# A nanobody against a DUF488 family protein

The starting design was a nanobody (VHH) modelled against a DUF488 family protein from Cryosericum, touching it with all three CDR loops and part of its framework. Every structure and every effect on binding described here was computed, not measured.

Target sequence: MPKPIQAKRVYEEYSPDDGTRVLVERLWPRGFTRERLHADSWLREIAPTAELRTWYAHDVAKWPEFVTRYTAQFDTQPDLVESLLQIARHGPLTLLYAAKDTEHNSALVLLNYLKGQLKAR

Starting nanobody: QVQLVESGGGVVQAGGSLRLSCAASGSLDSFLYIAWYRQAPGNVRRLVAAIIIKSGGPNYEDSVRGRFTISRDNAENTVSLQMNSLKPEDTAIYYCNVVPRLTFPGESPLSWGQGTQVTVSS

In silico complex, binder last:
Amino acid sequence: MPKPIQAKRVYEEYSPDDGTRVLVERLWPRGFTRERLHADSWLREIAPTAELRTWYAHDVAKWPEFVTRYTAQFDTQPDLVESLLQIARHGPLTLLYAAKDTEHNSALVLLNYLKGQLKAR
Amino acid sequence: QVQLVESGGGVVQAGGSLRLSCAASGSLDSFLYIAWYRQAPGNVRRLVAAIIIKSGGPNYEDSVRGRFTISRDNAENTVSLQMNSLKPEDTAIYYCNVVPRLTFPGESPLSWGQGTQVTVSS
Repeated sequence: MPKPIQAKRVYEEYSPDDGTRVLVERLWPRGFTRERLHADSWLREIAPTAELRTWYAHDVAKWPEFVTRYTAQFDTQPDLVESLLQIARHGPLTLLYAAKDTEHNSALVLLNYLKGQLKAR
Repeated sequence: QVQLVESGGGVVQAGGSLRLSCAASGSLDSFLYIAWYRQAPGNVRRLVAAIIIKSGGPNYEDSVRGRFTISRDNAENTVSLQMNSLKPEDTAIYYCNVVPRLTFPGESPLSWGQGTQVTVSS
């Protein structure tokens, strides 16, 4: 059975069941110490590029195109994506994000992409 | 920026053994993920063995399980791959790879070595 993979806002409570916790935001969340965040890694480069983030500007009307463009970014980062997949194959993986919109954020795009890759085998 | 130097590759007869080593410029405790990958001619790079800090023991590709052993030496900042019962199918360039726990602006999130060639003759 695949190990659990999830996304959590940085404000949600830490759980030992979260496994490996990876911050996937470009900027460190305001007001968080390393101890309070409990992030095992901050993989800034897997977050959307500055160009993509500026273009999207949290405009939900652009969401379908954002998903397309951000997913295309992963094609330029095969080794980083593979590292995340291997972590997820060997234990729970939690992607940490700070965005207020819990239905339209970059961490969800990455989460769904990784889930799709794990199901393919 | 973490630097990795692989060594230990060479030419060996089928059934033989080799031990690959990967020297890291930083403490192994600073890594989330430490792995050996290999790339055979005409193929994509594939995972061979990995140590993930937050998981139980090492993980192996099925074709090497029981023959290869990944290990780490924190005092020497090295990761090793002991390869026994080598087969011609194990011929490849072997790469060491790490993912750091924390990156800062301007640091790469991935580090790879230059690779070391392993050739197993029949």

Residues are numbered sequentially along each chain, without an antibody numbering scheme. Much of the nanobody lay along the target's helix from D79 to H90. Framework residues Y37, R45, L47 and W112 covered its beginning and middle, with R45 forming a salt bridge to target D79. L32 and Y33 of CDR1 and I52 of CDR2 sat farther along, while CDR3 followed the target's stretch from D40 to E45.

## CDR3 and the target's loop

The first design combined L32S with T103I and was predicted to weaken binding. Binder L32 had rested against target T20 and I87, and binder T103 had hydrogen-bonded to target R44 and the backbone of W42. The substitutions removed a nonpolar side chain and a hydroxyl group, respectively. Either could have mattered, but the new complex could not be modelled reliably. The starting sequence remained the working design.

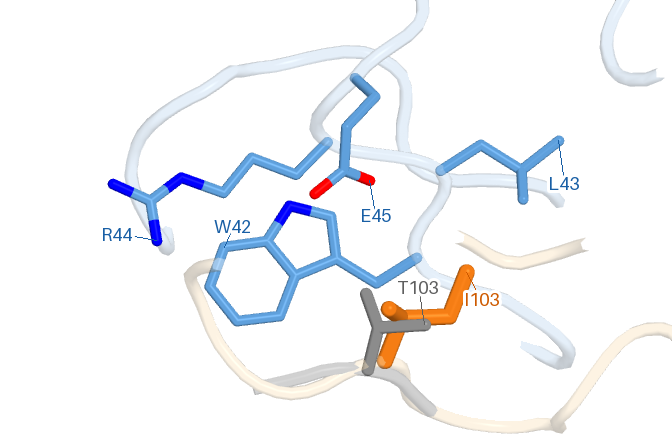
Binder T103I is shown near target W42, L43, R44 and E45, with the old side chain gray, the new one orange and target residues blue. Each close-up shows one of several predicted models, with close polar atoms joined by dashes; a bond that most other predictions lack is treated as absent in the text.

F104D, in CDR3, came out ahead in the prediction and was carried forward. The phenylalanine had used only its backbone, in a hydrogen bond to target R44, whereas the aspartate formed a salt bridge with target R34. Neighboring contacts shifted too: binder L102 gained packing against target W28 and A39 and a backbone hydrogen bond with D40, while binder R101 and T103 gave up hydrogen bonds to target S41 and W42. The benefit may therefore have come from resettling the loop as much as from pairing charges.

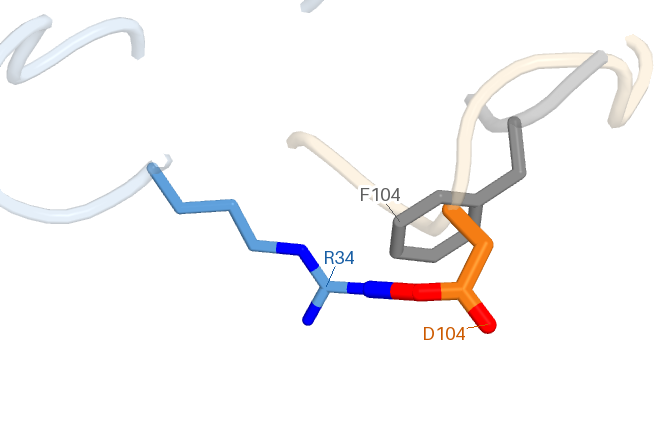
Binder F104D is shown with target R34, the old binder laid onto the new pose.

R101L was a predicted loss and was not kept. In the working design, binder R101 only grazed target D40 and S41, and the leucine version had no dependable placement. Such faint contacts do not explain the result, although a positive charge near the acidic D40 may have been useful.

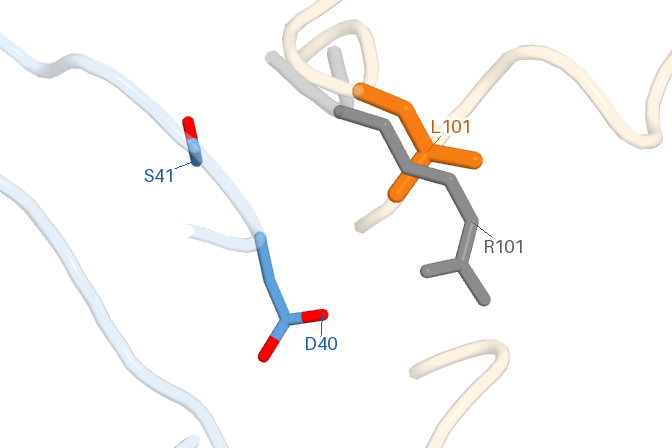
Binder R101L is shown beside target D40 and S41.

## CDR2's edge and the middle of CDR3

S55T left predicted binding about the same, so serine stayed. Both side chains at this CDR2 position leaned on target H90. Threonine's extra methyl group apparently fitted without adding much, and a new contact between binder L47 and target E82 made no evident difference.

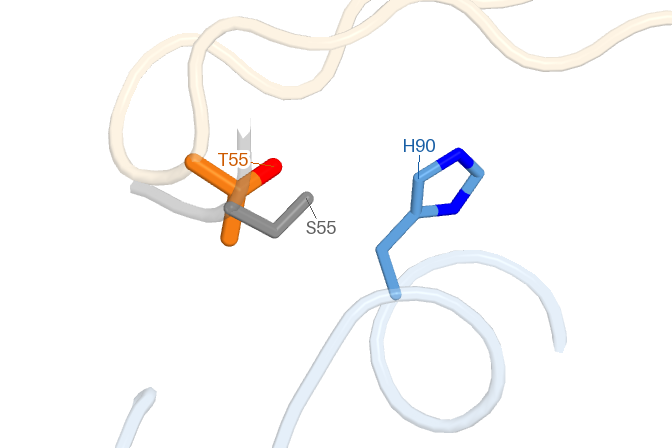
Binder S55T is shown next to target H90.

Together, R101K, L102P and D104S were predicted to weaken binding greatly, and all were dropped. Binder R101 had made only light contact, but L102 had nestled among target W28, R34, A39, S41 and W42 while pairing its backbone with D40. Proline restricts the backbone and lacks an amide hydrogen, so it could have disrupted that arrangement, and serine could not reproduce the salt bridge from binder D104 to target R34. No trustworthy structure emerged, and the three effects could not be separated.

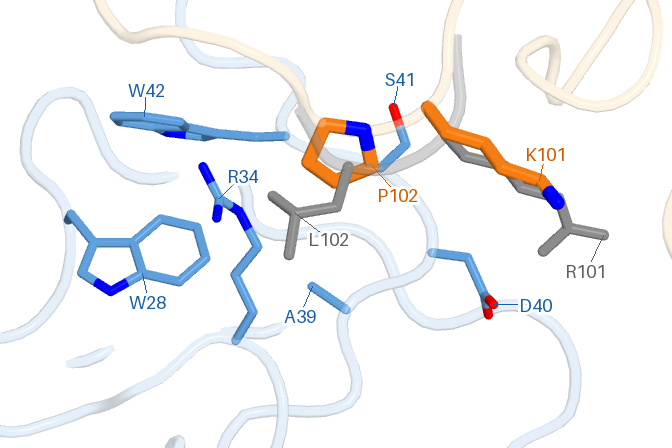
Binder L102P and R101K are shown with target W28, R34, A39, D40, S41 and W42.

A design carrying S30D, T103S and P105D gave a predicted gain and became the working design. Binder position 30, in CDR1, had no consistent target contact before or after. Binder S103 made a backbone hydrogen bond to target R34, which threonine had merely brushed. Binder P105 had lain against target W42; its replacement only skimmed R34, and binder E107 now met W42. Binder G57 also gained a backbone hydrogen bond to target H90. The loop may have seated better, but no single substitution could be credited.

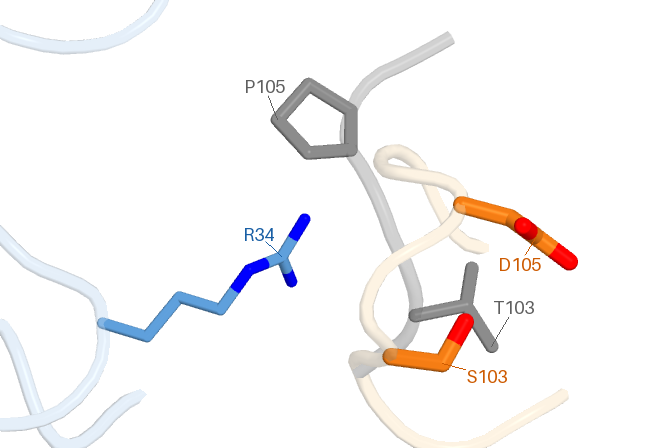
Binder P105D and T103S are shown with target R34, the old binder laid onto the new pose.

## The target's helix and its surroundings

I52F with L110F came out behind in the prediction, and neither was retained. Binder I52 had fitted against target Q86, I87 and H90, of which phenylalanine kept the last two. At the helix's other end, binder position 110 kept target L80 but exchanged D79 for S83. Binder K54 and G57 lost their polar contacts, suggesting that added bulk had nudged CDR2 out of place.

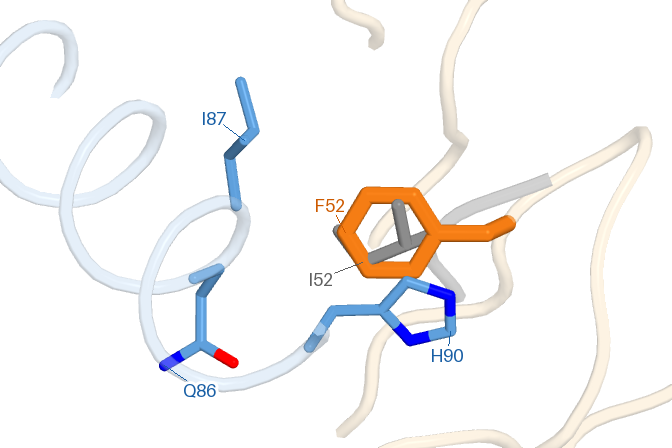
Binder I52F is shown against target Q86, I87 and H90.

K54R with V99I was predicted to strengthen binding, and both entered the working design. Binder V99 had scarcely reached target S41, L43 and S83, whereas isoleucine, one carbon larger, settled against L43. Binder K54 had formed a salt bridge with target D40 and a hydrogen bond to the backbone of G19, but arginine found no lasting partner. Binder P100 also lost its hydrogen bond to target S41. Better nonpolar packing plausibly outweighed these losses, though neither substitution was tested alone.

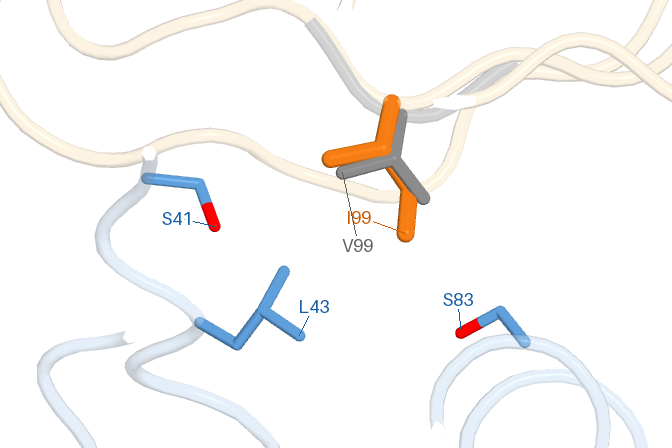
Binder V99I is shown among target S41, L43 and S83.

On its own, I52F produced a large predicted loss, so isoleucine stayed. The ring touched target Q86 in addition to the I87 and H90 that isoleucine had contacted. Around it, however, binder L32 lost target I87, binder A50 lost Q86, and binder G57 lost its hydrogen bond to H90. The ring was probably too bulky: a side chain can gain a contact while costing its neighbors theirs.

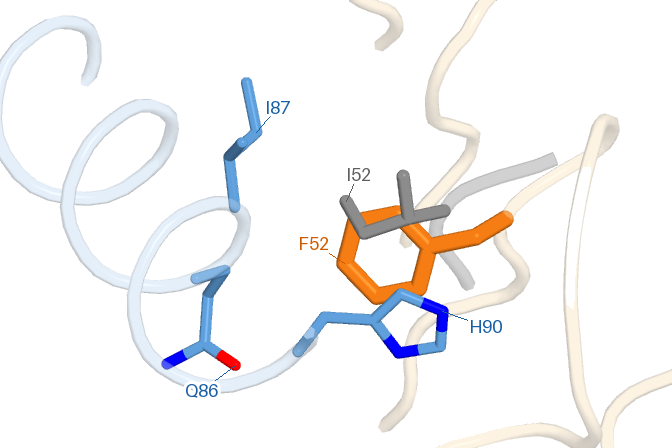
The single binder substitution I52F is shown with target Q86, I87 and H90.

## CDR3 and the target's arginines

D104N was predicted to be harmless but no improvement, and aspartate was retained. The salt bridge to target R34 gave way to a glancing contact. Since asparagine is similar in size but uncharged, the charge itself seemed dispensable here.

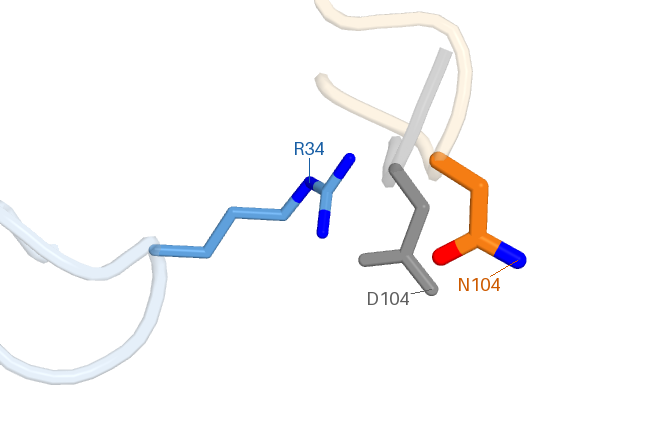
Binder D104N is shown beside target R34.

D104W fell far behind in the prediction and was set aside. Tryptophan traded the salt bridge for packing against target W28 and R34. Binder L32 and R54 picked up contacts, but binder L47, A50 and G57 lost some along the target's helix. With aspartate and asparagine comparable, and both phenylalanine and tryptophan poorer than aspartate, this position appeared to prefer a small polar side chain.

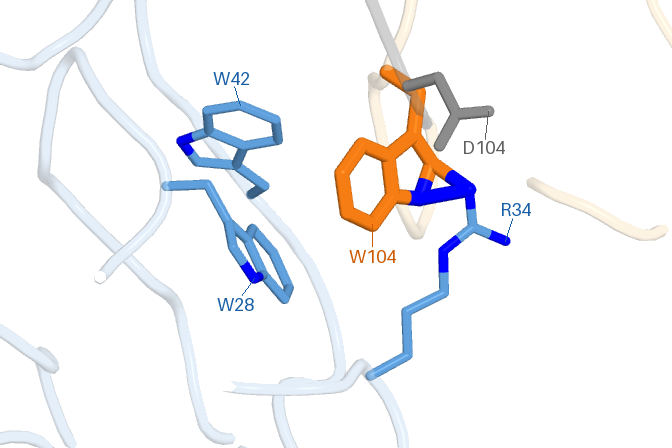
Binder D104W is shown with target W28, R34 and W42, the old binder laid onto the new pose.

E107S was predicted to be harmful, and glutamate stayed. Binder E107 had lain along target W42 and R44, forming a salt bridge with the latter. Serine kept only the W42 contact, and new contacts from binder Y37 and I99 to the helix did not compensate. Glutamate's reach, its charge or both probably mattered.

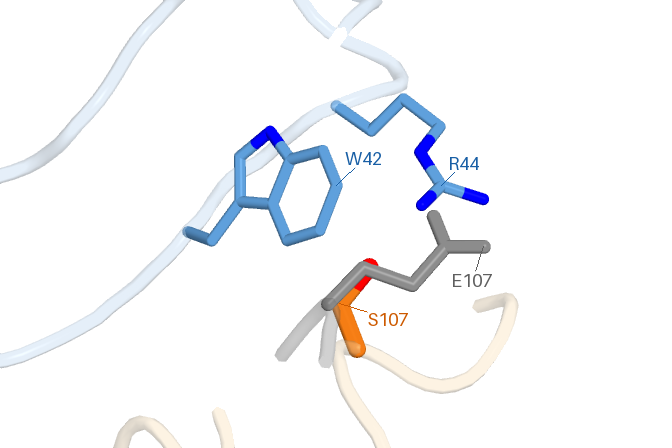
Binder E107S is shown with target W42 and R44.

## Across the helix and loop

Combining I52F, R101L and E107S brought a large predicted loss, leaving the working design unchanged. By this stage binder R101 formed a salt bridge with target D40, which leucine could touch but not pair with. Serine at binder position 107 lost the salt bridge to target R44 and hardly reached W42, while binder F52 again met target Q86 as binder A50 lost it. Each substitution had been unfavorable alone, and they did not rescue one another.

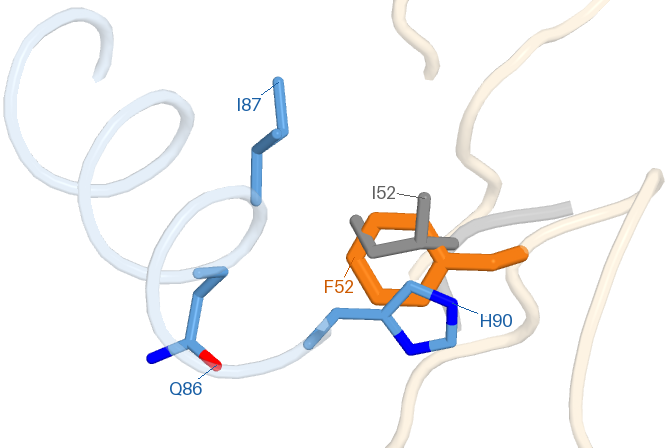
Binder I52F, from the triple substitution, is shown with target Q86, I87 and H90.

I52F with R101L was predicted to weaken binding sharply and was also discarded. Phenylalanine kept isoleucine's partners, target I87 and H90, but binder L47, A50 and G57 lost helix contacts. Leucine again replaced the salt bridge to target D40 with simple packing. Preserving binder E107 was evidently not enough to offset this pair.

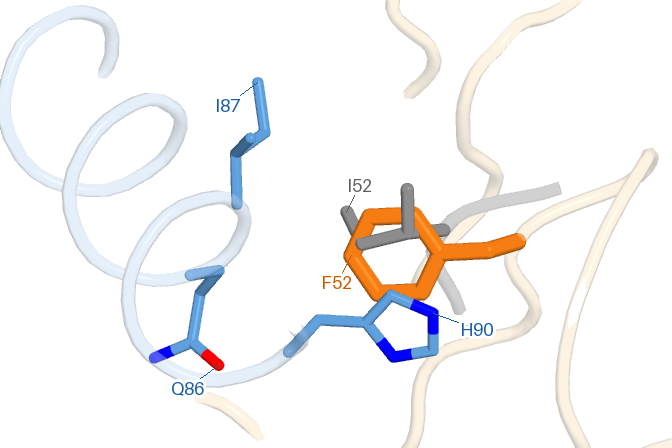
Binder I52F, from the double substitution, is shown with target Q86, I87 and H90.

The combination of L32N, R101Y and L110F came out far behind in the prediction and was not adopted. Binder position 32 exchanged packing against target T20 and I87 for a hydrogen bond to S41, and tyrosine touched target D40 without a salt bridge. Binder F110 kept target D79 and L80, adding S83 and a backbone hydrogen bond to E45. The lost nonpolar packing and charge pair may have outweighed these additions, though the individual effects remained unresolved.

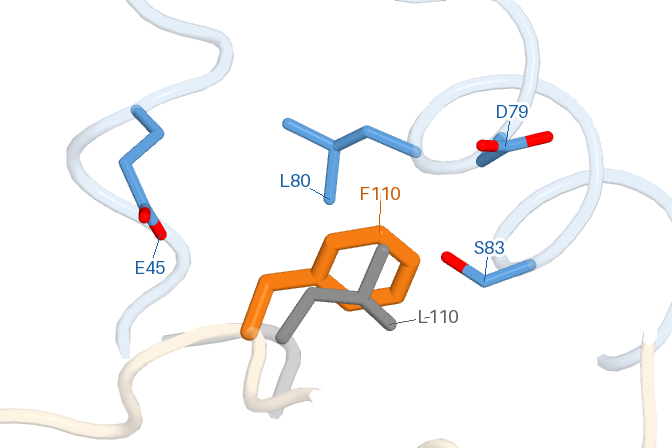
Binder L110F is shown with target E45, D79, L80 and S83.

## The whole interface

The best design carried S30D, K54R, V99I, T103S, F104D and P105D. It came out far ahead of the start in the prediction, with a confidently modelled interface.

Final nanobody: QVQLVESGGGVVQAGGSLRLSCAASGSLDDFLYIAWYRQAPGNVRRLVAAIIIRSGGPNYEDSVRGRFTISRDNAENTVSLQMNSLKPEDTAIYYCNVIPRLSDDGESPLSWGQGTQVTVSS

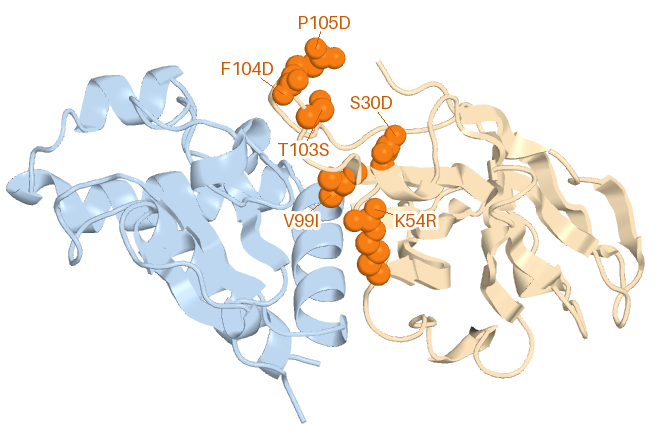
The final complex is shown with the target pale blue, the binder pale orange and side chains that differ from the start as orange spheres.

Along the target's helix, the predictions favor branched nonpolar side chains: binder I52 against target I87 and H90 and, less certainly, binder L32 against I87 and L110 against L80, since these two were changed only in combinations. Binder Y33, Y37, R45, L47 and W112 also line the helix but were never varied.

In CDR3, they favor nonpolar packing from I99 onto target L43 and from L102 onto target W28 and A39, though neither was tested in isolation. They also favor a positive R101 facing target D40, a long acidic E107 facing target R44, and aspartate or asparagine at position 104 beside target R34. They disfavor aromatic bulk at binder positions 52 and 104, and trading the charged side chains at 101 and 107 for the neutral ones tried.